Side-chain changes at the interface of a nanobody designed against a DUF4258 domain-containing protein

Target, a DUF4258 domain-containing protein from Sphingobacteriaceae: MDFIFSNHALQQINLRNISSKTVERIMENTDQILKQENKLIYQSLIRGDDKDYLIRIFVNHLVDPAVIITAYKTSKINKYL

Starting binder, a nanobody (VHH): QVQLVETGGGLVQPGGSLKLSCAASGSISSFGTVGWYRQAPGKQRELVATMFRTGATTSEDSVKGRFTISRDNAKNTVYLQMNSLKPEDTAVYYCNAKEGSTSGTQYWGQGTQVTVSS

Here is the predicted structure of the unmutated complex.
């Protein structure tokens, strides 16, 4: 499935120190995909230096190409599985 | 439909080990996520360990280094190796399987009791 970034997503991942290449890698081989209302959440575990993080990527899949809306990382991994 | 059946629980002394098994009656190879939860008396059920379809795993901080999740897709079985058991690990342990990428469907076992006591 082809994806593009919204301008908002590019700003948010830059502010959050998440590279677009990391997001693209997750979209290609995702640990878990959740469905929330009209969105999909692609999320993967990322090993950090001190601790693990979950990167959660919000996607509007009702359009073609699908649009990456935003992404963030969280250390509260178990909350979102 | 998939049914999950846990075995391997029991009474064990502090510092001991147990290996829990979760046998699936249907095909588990299509599930995106498998995991173990536990519920102690008077507490909410909490996630213990998860294995994703990629093979990546995560576990609750209180069990890291002590508990290991694994699975054998040929046997349709998920395992939880529990080492260095503590009294606070006393709980009913539940197996969980969540369907693949776009489904919200998940399946639960009936649970197996683990009691860590002298």
């Amino acid at each position: 499935m082809d994806f593009i970034f919204s301008n908002h997503a590019l700003q948010q991942i830059n502010l959050r120190n998440i590279s677009s290449k990391t997001v693209e890698r997750i979209m290609e081989n995702t640990d878990q995909i959740l469905k929330q209302e009209n969105k999909l959440i692609y999320q993967s575990l990322i090993r950090g230096d001190d601790k693990d993080y979950l990167i959660r990527i919000f996607v509007n899949h009702l359009v073609d190409p699908a649009v990456i809306i935003t992404a963030y990382k969280t250390s509260k991994i178990n909350k979102y599985l | 439909q998939v049914q999950l059946v846990e075995t391997g629980g029991g009474l064990v002394q502090p510092g001991g080990s147990l290996k829990l098994s979760c046998a699936a009656s249907g095909s588990i190879s299509s599930f995106g996520t498998v995991g173990w939860y536990r519920q102690a008396p008077g507490k909410q059920r909490e996630l213990v360990a998860t294995m994703f379809r990629t093979g990546a795993t995560t576990s609750e901080d209180s069990v890291k280094g002590r508990f290991t999740i694994s699975r054998d897709n040929a046997k349709n079985t998920v395992y939880l190796q529990m080492n260095s058991l503590k009294p606070e690990d006393t709980a009913v342990y539940y197996c969980n399987a969540k369907e693949g990428s776009t489904s919200g469907t998940q399946y639960w076992g009936q649970g197996t009791q683990v009691t860590v006591s002298s």

The site on the target combines a strand bearing D31, Q32 and I33, the preceding loop residue T30, L45 on another strand, and N78 and L81 near the C terminus. The starting binder engages it mainly through CDR2. Its T50 rests on target L81, its F52 on target D31, Q32 and L81, and its T58 on target L45, while its R53 and T54 hydrogen-bond to the target's T30 backbone and D31, respectively. Binder framework residue L47 meets target N78, and S101 in CDR3 meets target I33.

Numbering is sequential along each chain and follows no antibody scheme. Every change is in the binder, and each candidate is compared with its parent, the best design so far. All structures and binding outcomes are computational predictions, and none has been measured.

Candidate 1 combines F52H, T54R and S101I, and computed binding goes down sharply. It has no reliably modelled pose, so only the parent's contacts can be read. Histidine puts a more polar ring against target L81, arginine replaces the short hydroxyl side chain bonded to target D31, and isoleucine adds bulk beside target I33. Any of these could be responsible.

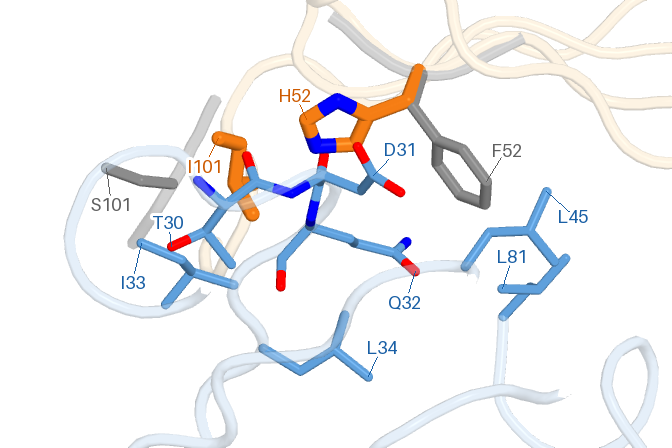
S101I and F52H, laid onto the parent's pose, are shown with target D31, Q32, I33 and L81, with old side chains in gray, new ones in orange and target residues in blue. Throughout, dashed lines are the polar contacts of just the one model drawn; the text counts only contacts that most of the models share.

Candidate 2 changes CDR3 with E99Y, G100P and T102E, leaving predicted affinity about level. The proline settles against target T30 and the new glutamate against target L40, while position 99 makes no lasting contact before or after. Binder R53 gains a hydrogen bond to target N29, but binder T54 loses its bond to target D31, so gains and losses may cancel. The changes are not kept.

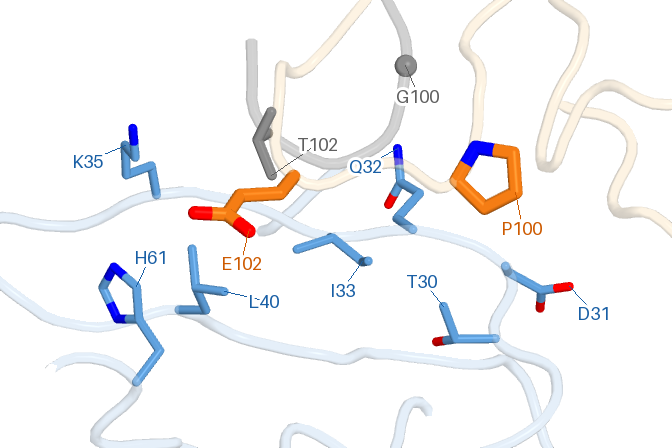
T102E and G100P are shown with target T30, I33, K35 and L40.

Candidate 3, with T33Q alone in CDR1, is inferior by the score. The parent's threonine only grazes target Q32, and the glutamine variant cannot be placed with confidence. One possible reading is that this position has little room for a longer side chain.

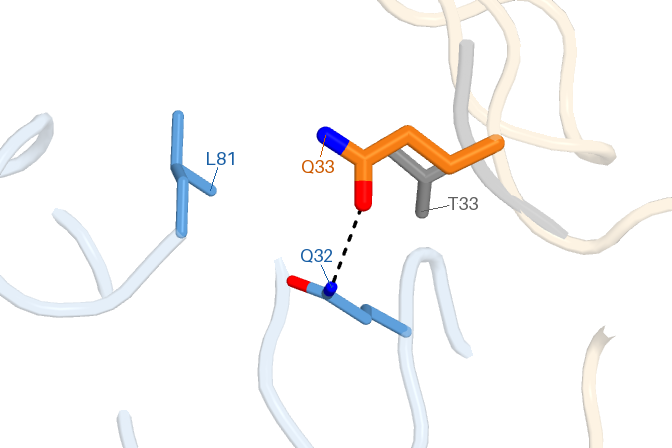
T33Q is shown with target Q32 and L81.

With T58L, S101T and T102R in candidate 4, predicted affinity decreases greatly. In the parent these positions lie against target L45, against I33 and at the edge of K35, respectively. An arginine near that lysine could be repelled, but without a dependable pose the loss cannot be traced to one change.

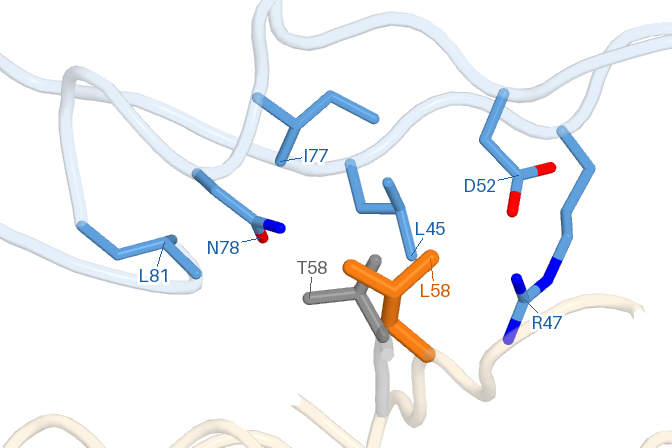
T58L is shown among target L45, R47, D52, I77, N78 and L81.

Candidate 5 carries T33V, T57E and Q106P, and computed binding is essentially unchanged. Valine, similar in shape to threonine, keeps the same faint contact with target Q32. The glutamate skims target L45, R47 and D52, and position 106 has no stable partner. Hydrogen bonds appear elsewhere to target N78, D52 and the L81 backbone, while the one to the T30 backbone disappears. The added bonds bring no evident benefit, and the starting design remains the parent.

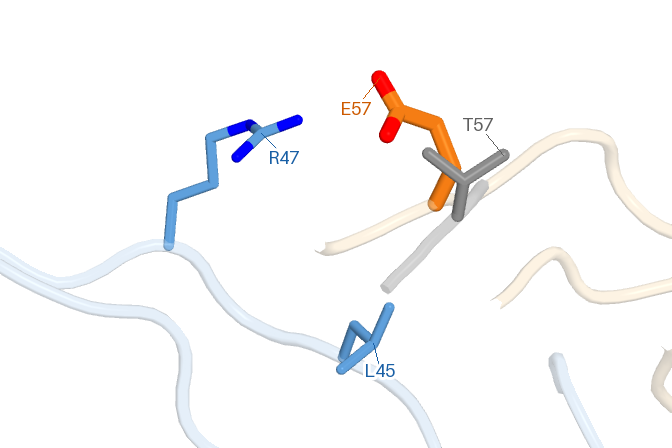
T57E is shown with target L45 and R47.

Candidate 6, bearing T54S, G100P and T102A, is comparable to the parent by the score. The alanine reaches target L40 and the proline brushes target T30 through I33, but the serine does not maintain the hydrogen bond to target D31. Binder R53 again picks up target N29. The exchange resembles that in candidate 2 and is likewise set aside.

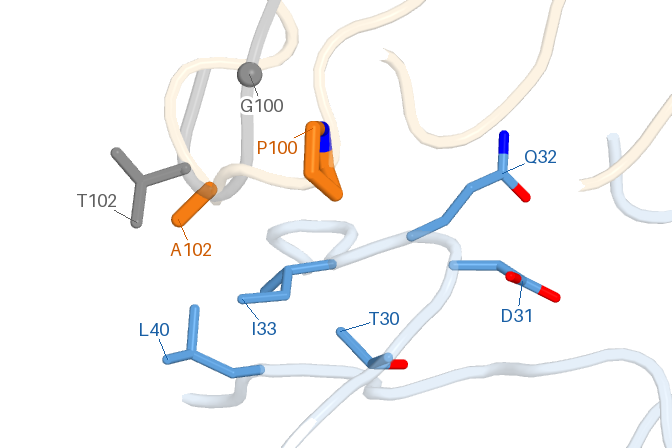
T102A and G100P are shown with target T30, D31, Q32, I33 and L40.

In candidate 7, G32N, T33L and S59Q send computed binding down. The parent's G32 and T33 sit lightly against target D31 and Q32, and its S59 has no consistent contact. No trustworthy pose emerges. Crowding by larger CDR1 residues would agree with the T33Q result, although the changes are not separated here.

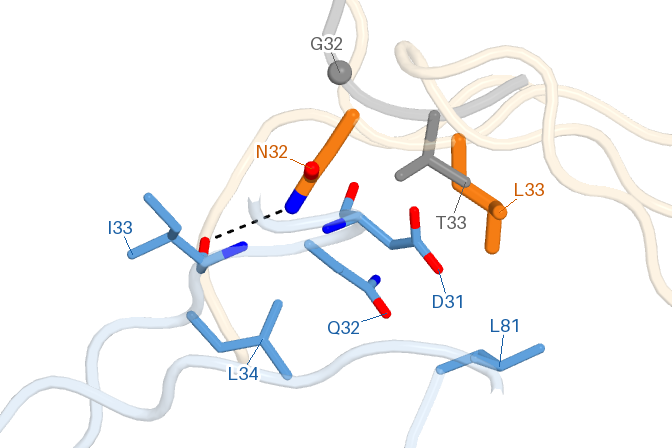
G32N and T33L are shown with target D31, Q32, I33 and L81.

Candidate 8 introduces A56L, S101T and T102E, and predicted affinity increases. Where the CDR2 alanine hardly reached target D31, leucine lies across target L45, I46, R47 and D52, plausibly burying nonpolar surface on these strands. The glutamate rests on target K35 and L40, where its charge may complement the lysine, while T101 has only a light contact with target I33. Binder T54 gives up its hydrogen bond to target D31, and the binder's R53 backbone forms one. Binder F52 also shifts from target Q32 to L45. The leucine is an attractive explanation, since T102E brought no net gain as part of candidate 2, but this comparison does not isolate it. All three changes are carried forward.

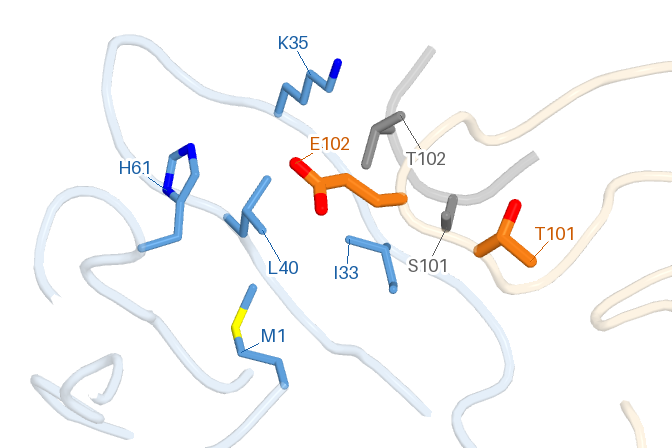
T102E and S101T are shown with target I33, K35, L40 and H61.

Candidate 9 makes the single change T101V and is far inferior by the score. The threonine makes only marginal contact with target I33, yet replacing its hydroxyl with a methyl leaves no credible pose. The interface contacts do not explain this. The hydroxyl may instead help to hold the shape of CDR3.

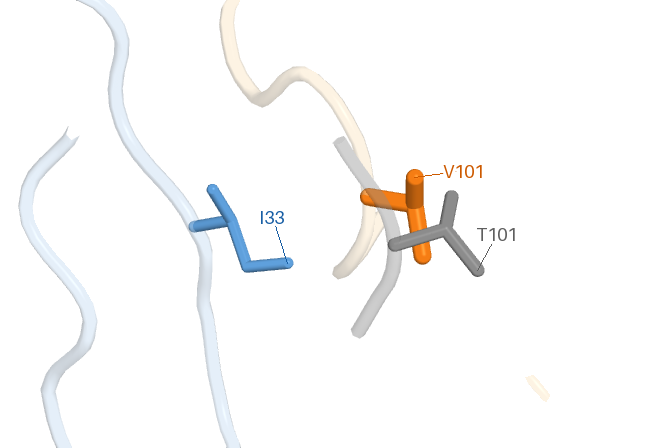
T101V is shown with target I33.

Computed binding goes up in candidate 10 on the strength of G100P alone. Glycine and proline both make only glancing contacts around target T30, D31 and I33, so added packing is an unlikely cause. Proline restricts the backbone and may steady CDR3 in a suitable conformation. Its lack of net benefit in candidates 2 and 6 suggests that the effect depends on the accompanying residues. This candidate becomes the parent.

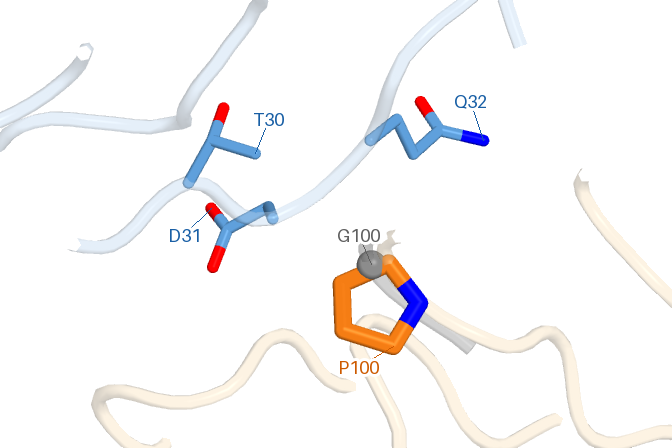
G100P is shown with target T30, D31 and Q32.

Candidate 11 combines G32L, T101S and E102P, and predicted affinity decreases steeply. The changes remove the glutamate lying on target K35 and L40, add bulk near target D31, shorten the residue beside target I33 and put another proline into CDR3. The pose is too uncertain to distinguish lost contacts from a distorted loop.

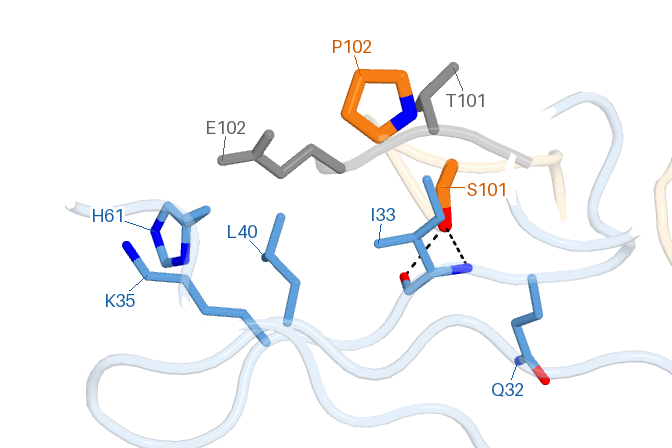
E102P and T101S are shown with target I33, K35, L40 and H61.

F52Y, L56V and S59N make candidate 12 much inferior by the score. All three alter engaged CDR2 residues: in the parent, F52 covers target D31, L45 and L81, L56 spans the patch around target L45, and the S59 backbone now hydrogen-bonds to target N78. A hydroxyl on the ring or a shorter aliphatic side chain could spoil the packing, but there is no reliable pose to confirm either.

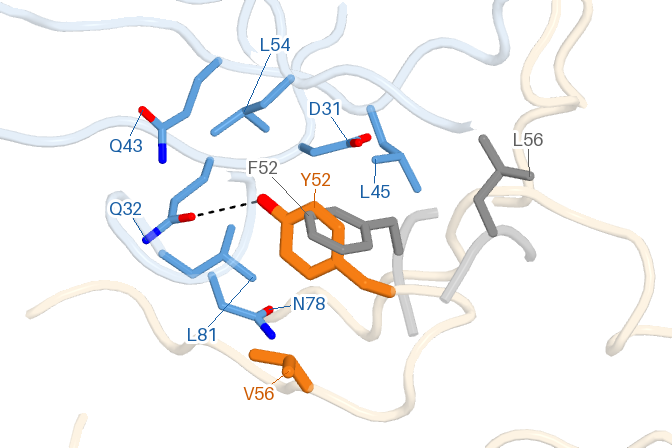
F52Y and L56V are shown with target D31, Q32, L45, N78 and L81.

Candidate 13 contains only S59E, and computed binding holds about steady. The backbone hydrogen bond to target N78 gives way to a slight contact with the same residue. That bond therefore seems dispensable, or its loss is offset. The parent keeps its serine.

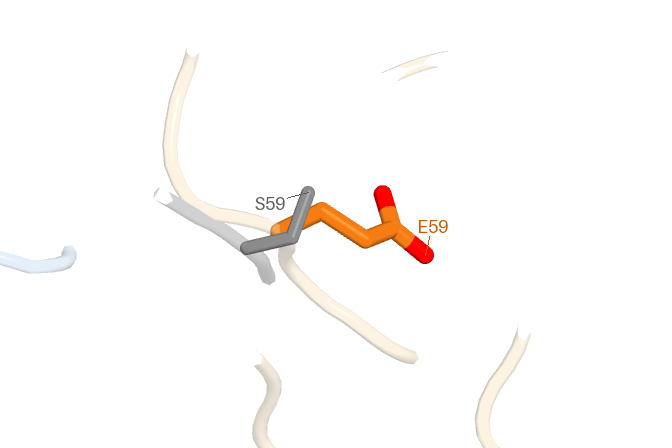
S59E is shown, with no target residue near enough to be drawn.

Candidate 14, with T54S, T58S and Q106E, is superior by the score. At position 58, serine retains the hydrogen bond to target N78 while shedding threonine's contact with target I77. Position 54 still only grazes target L45, position 106 still lacks a stable partner, and binder P100 now rests on target T30. These small differences do not clearly account for the gain, and no single change can be credited. All three pass into the new parent.

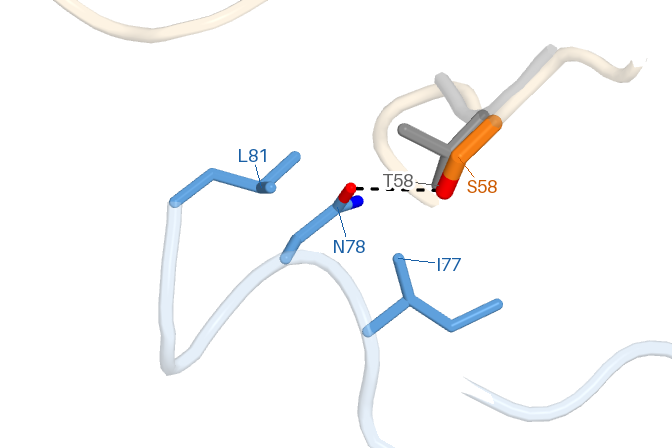
T58S is shown with target I77, N78 and L81.

Candidate 15 brings in G32R, T33L and S54Q, and computed binding goes down by a wide margin. The arginine hydrogen-bonds to target N29 and the T30 backbone and lies against D31, the leucine stays on target Q32, and the glutamine has no steady contact. However, binder R53 loses both its backbone bond and its packing with target D31, and binder L56 loses target I46. The new arginine may displace CDR2 from a more valuable arrangement, so that its own bonds are a poor trade.

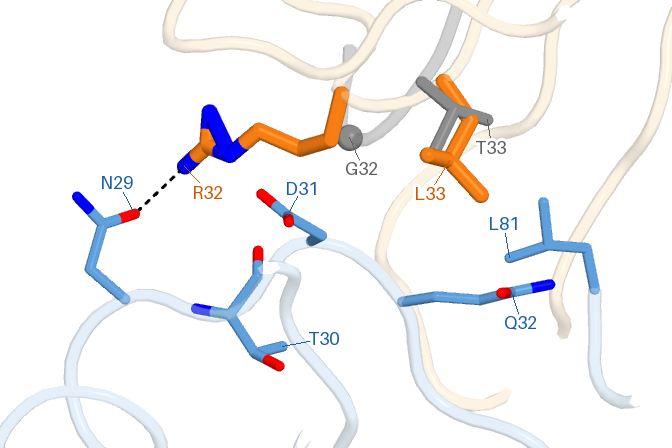
T33L and G32R are shown with target N29, T30, D31 and Q32.

For L56A, K98G and E102Y in candidate 16, predicted affinity decreases markedly. Alanine keeps only traces of leucine's contacts, at target L45 and R47. Tyrosine stays on target L40 but leaves K35, and glycine abandons the lysine's light contacts with target Q32 and L81. Binder R53 again comes away from target D31, this time bonding to the T30 backbone. Each of these losses may contribute.

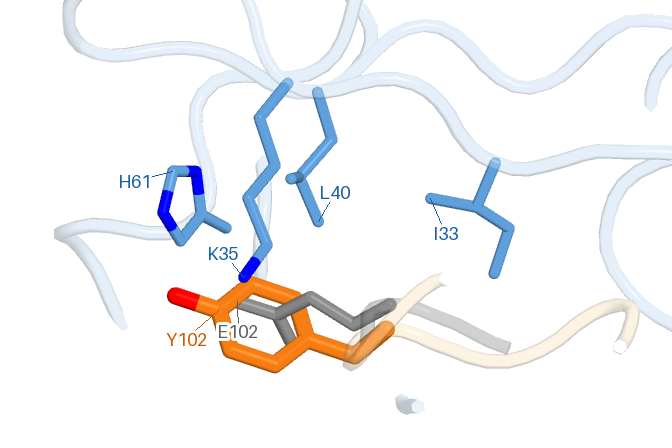
E102Y is shown with target I33, K35, L40 and H61.

Candidate 17 has L56V alone, and computed binding goes down heavily. The parent's leucine reaches target L45, I46, R47 and D52, whereas the valine variant yields no convincing pose. Valine is also hydrophobic, but it is shorter and branches nearer the backbone, which suggests that reach and shape matter here. This change could by itself explain the result for candidate 12.

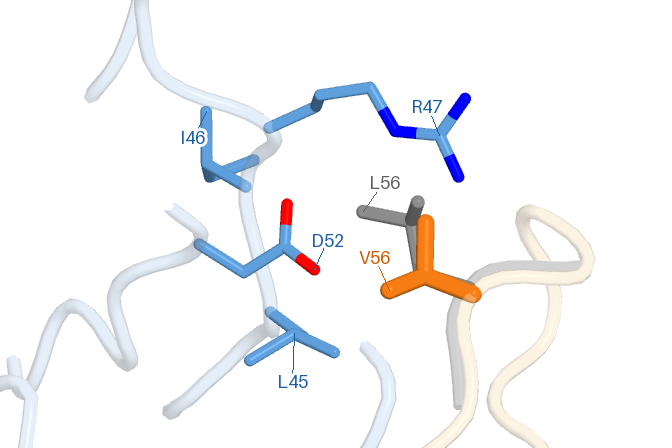
L56V is shown with target L45, I46, R47 and D52.

The best design overall is candidate 14, which differs from the start by T54S, A56L, T58S, G100P, S101T, T102E and Q106E. It is far superior to the starting design by the score, and its interface is predicted with confidence.

Final sequence: QVQLVETGGGLVQPGGSLKLSCAASGSISSFGTVGWYRQAPGKQRELVATMFRSGLTSSEDSVKGRFTISRDNAKNTVYLQMNSLKPEDTAVYYCNAKEPTESGTEYWGQGTQVTVSS

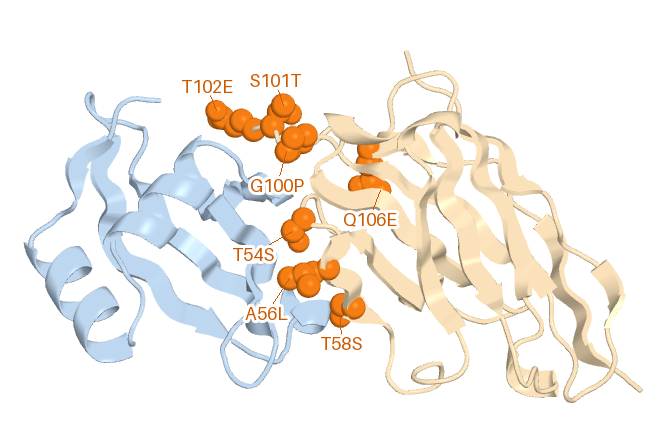
The whole final complex is shown with the target in pale blue, the binder in pale orange and the side chains that differ from the start as orange spheres.

The predictions favor a binder whose CDR2 covers the target's nonpolar surface around L45 and L81. Leucine at binder position 56 is the best-supported part of that cover, alongside F52 and T50. Around them, binder R53 bonds to target N29 and, through its backbone, to D31, while a small hydroxyl residue at binder position 58 bonds to target N78, on which framework L47 also rests. In CDR3, the favored set is proline at 100 against target T30, threonine at 101, and glutamate at 102 against target K35 and L40. Single changes support the proline and threonine, whereas the glutamate is only tested in combination. Binder position 33 appears to suit a compact residue such as threonine beside target Q32, and position 59 tolerates glutamate.

The predictions disfavor shortening binder L56, replacing T101 with valine and lengthening residue 33. With less certainty, since these changes come only in groups, they also disfavor enlarging binder G32 or making the ring at position 52 more polar. Extra hydrogen bonds do not reliably raise predicted affinity, particularly when CDR2 loosens its contacts with target D31 and the strand around L45.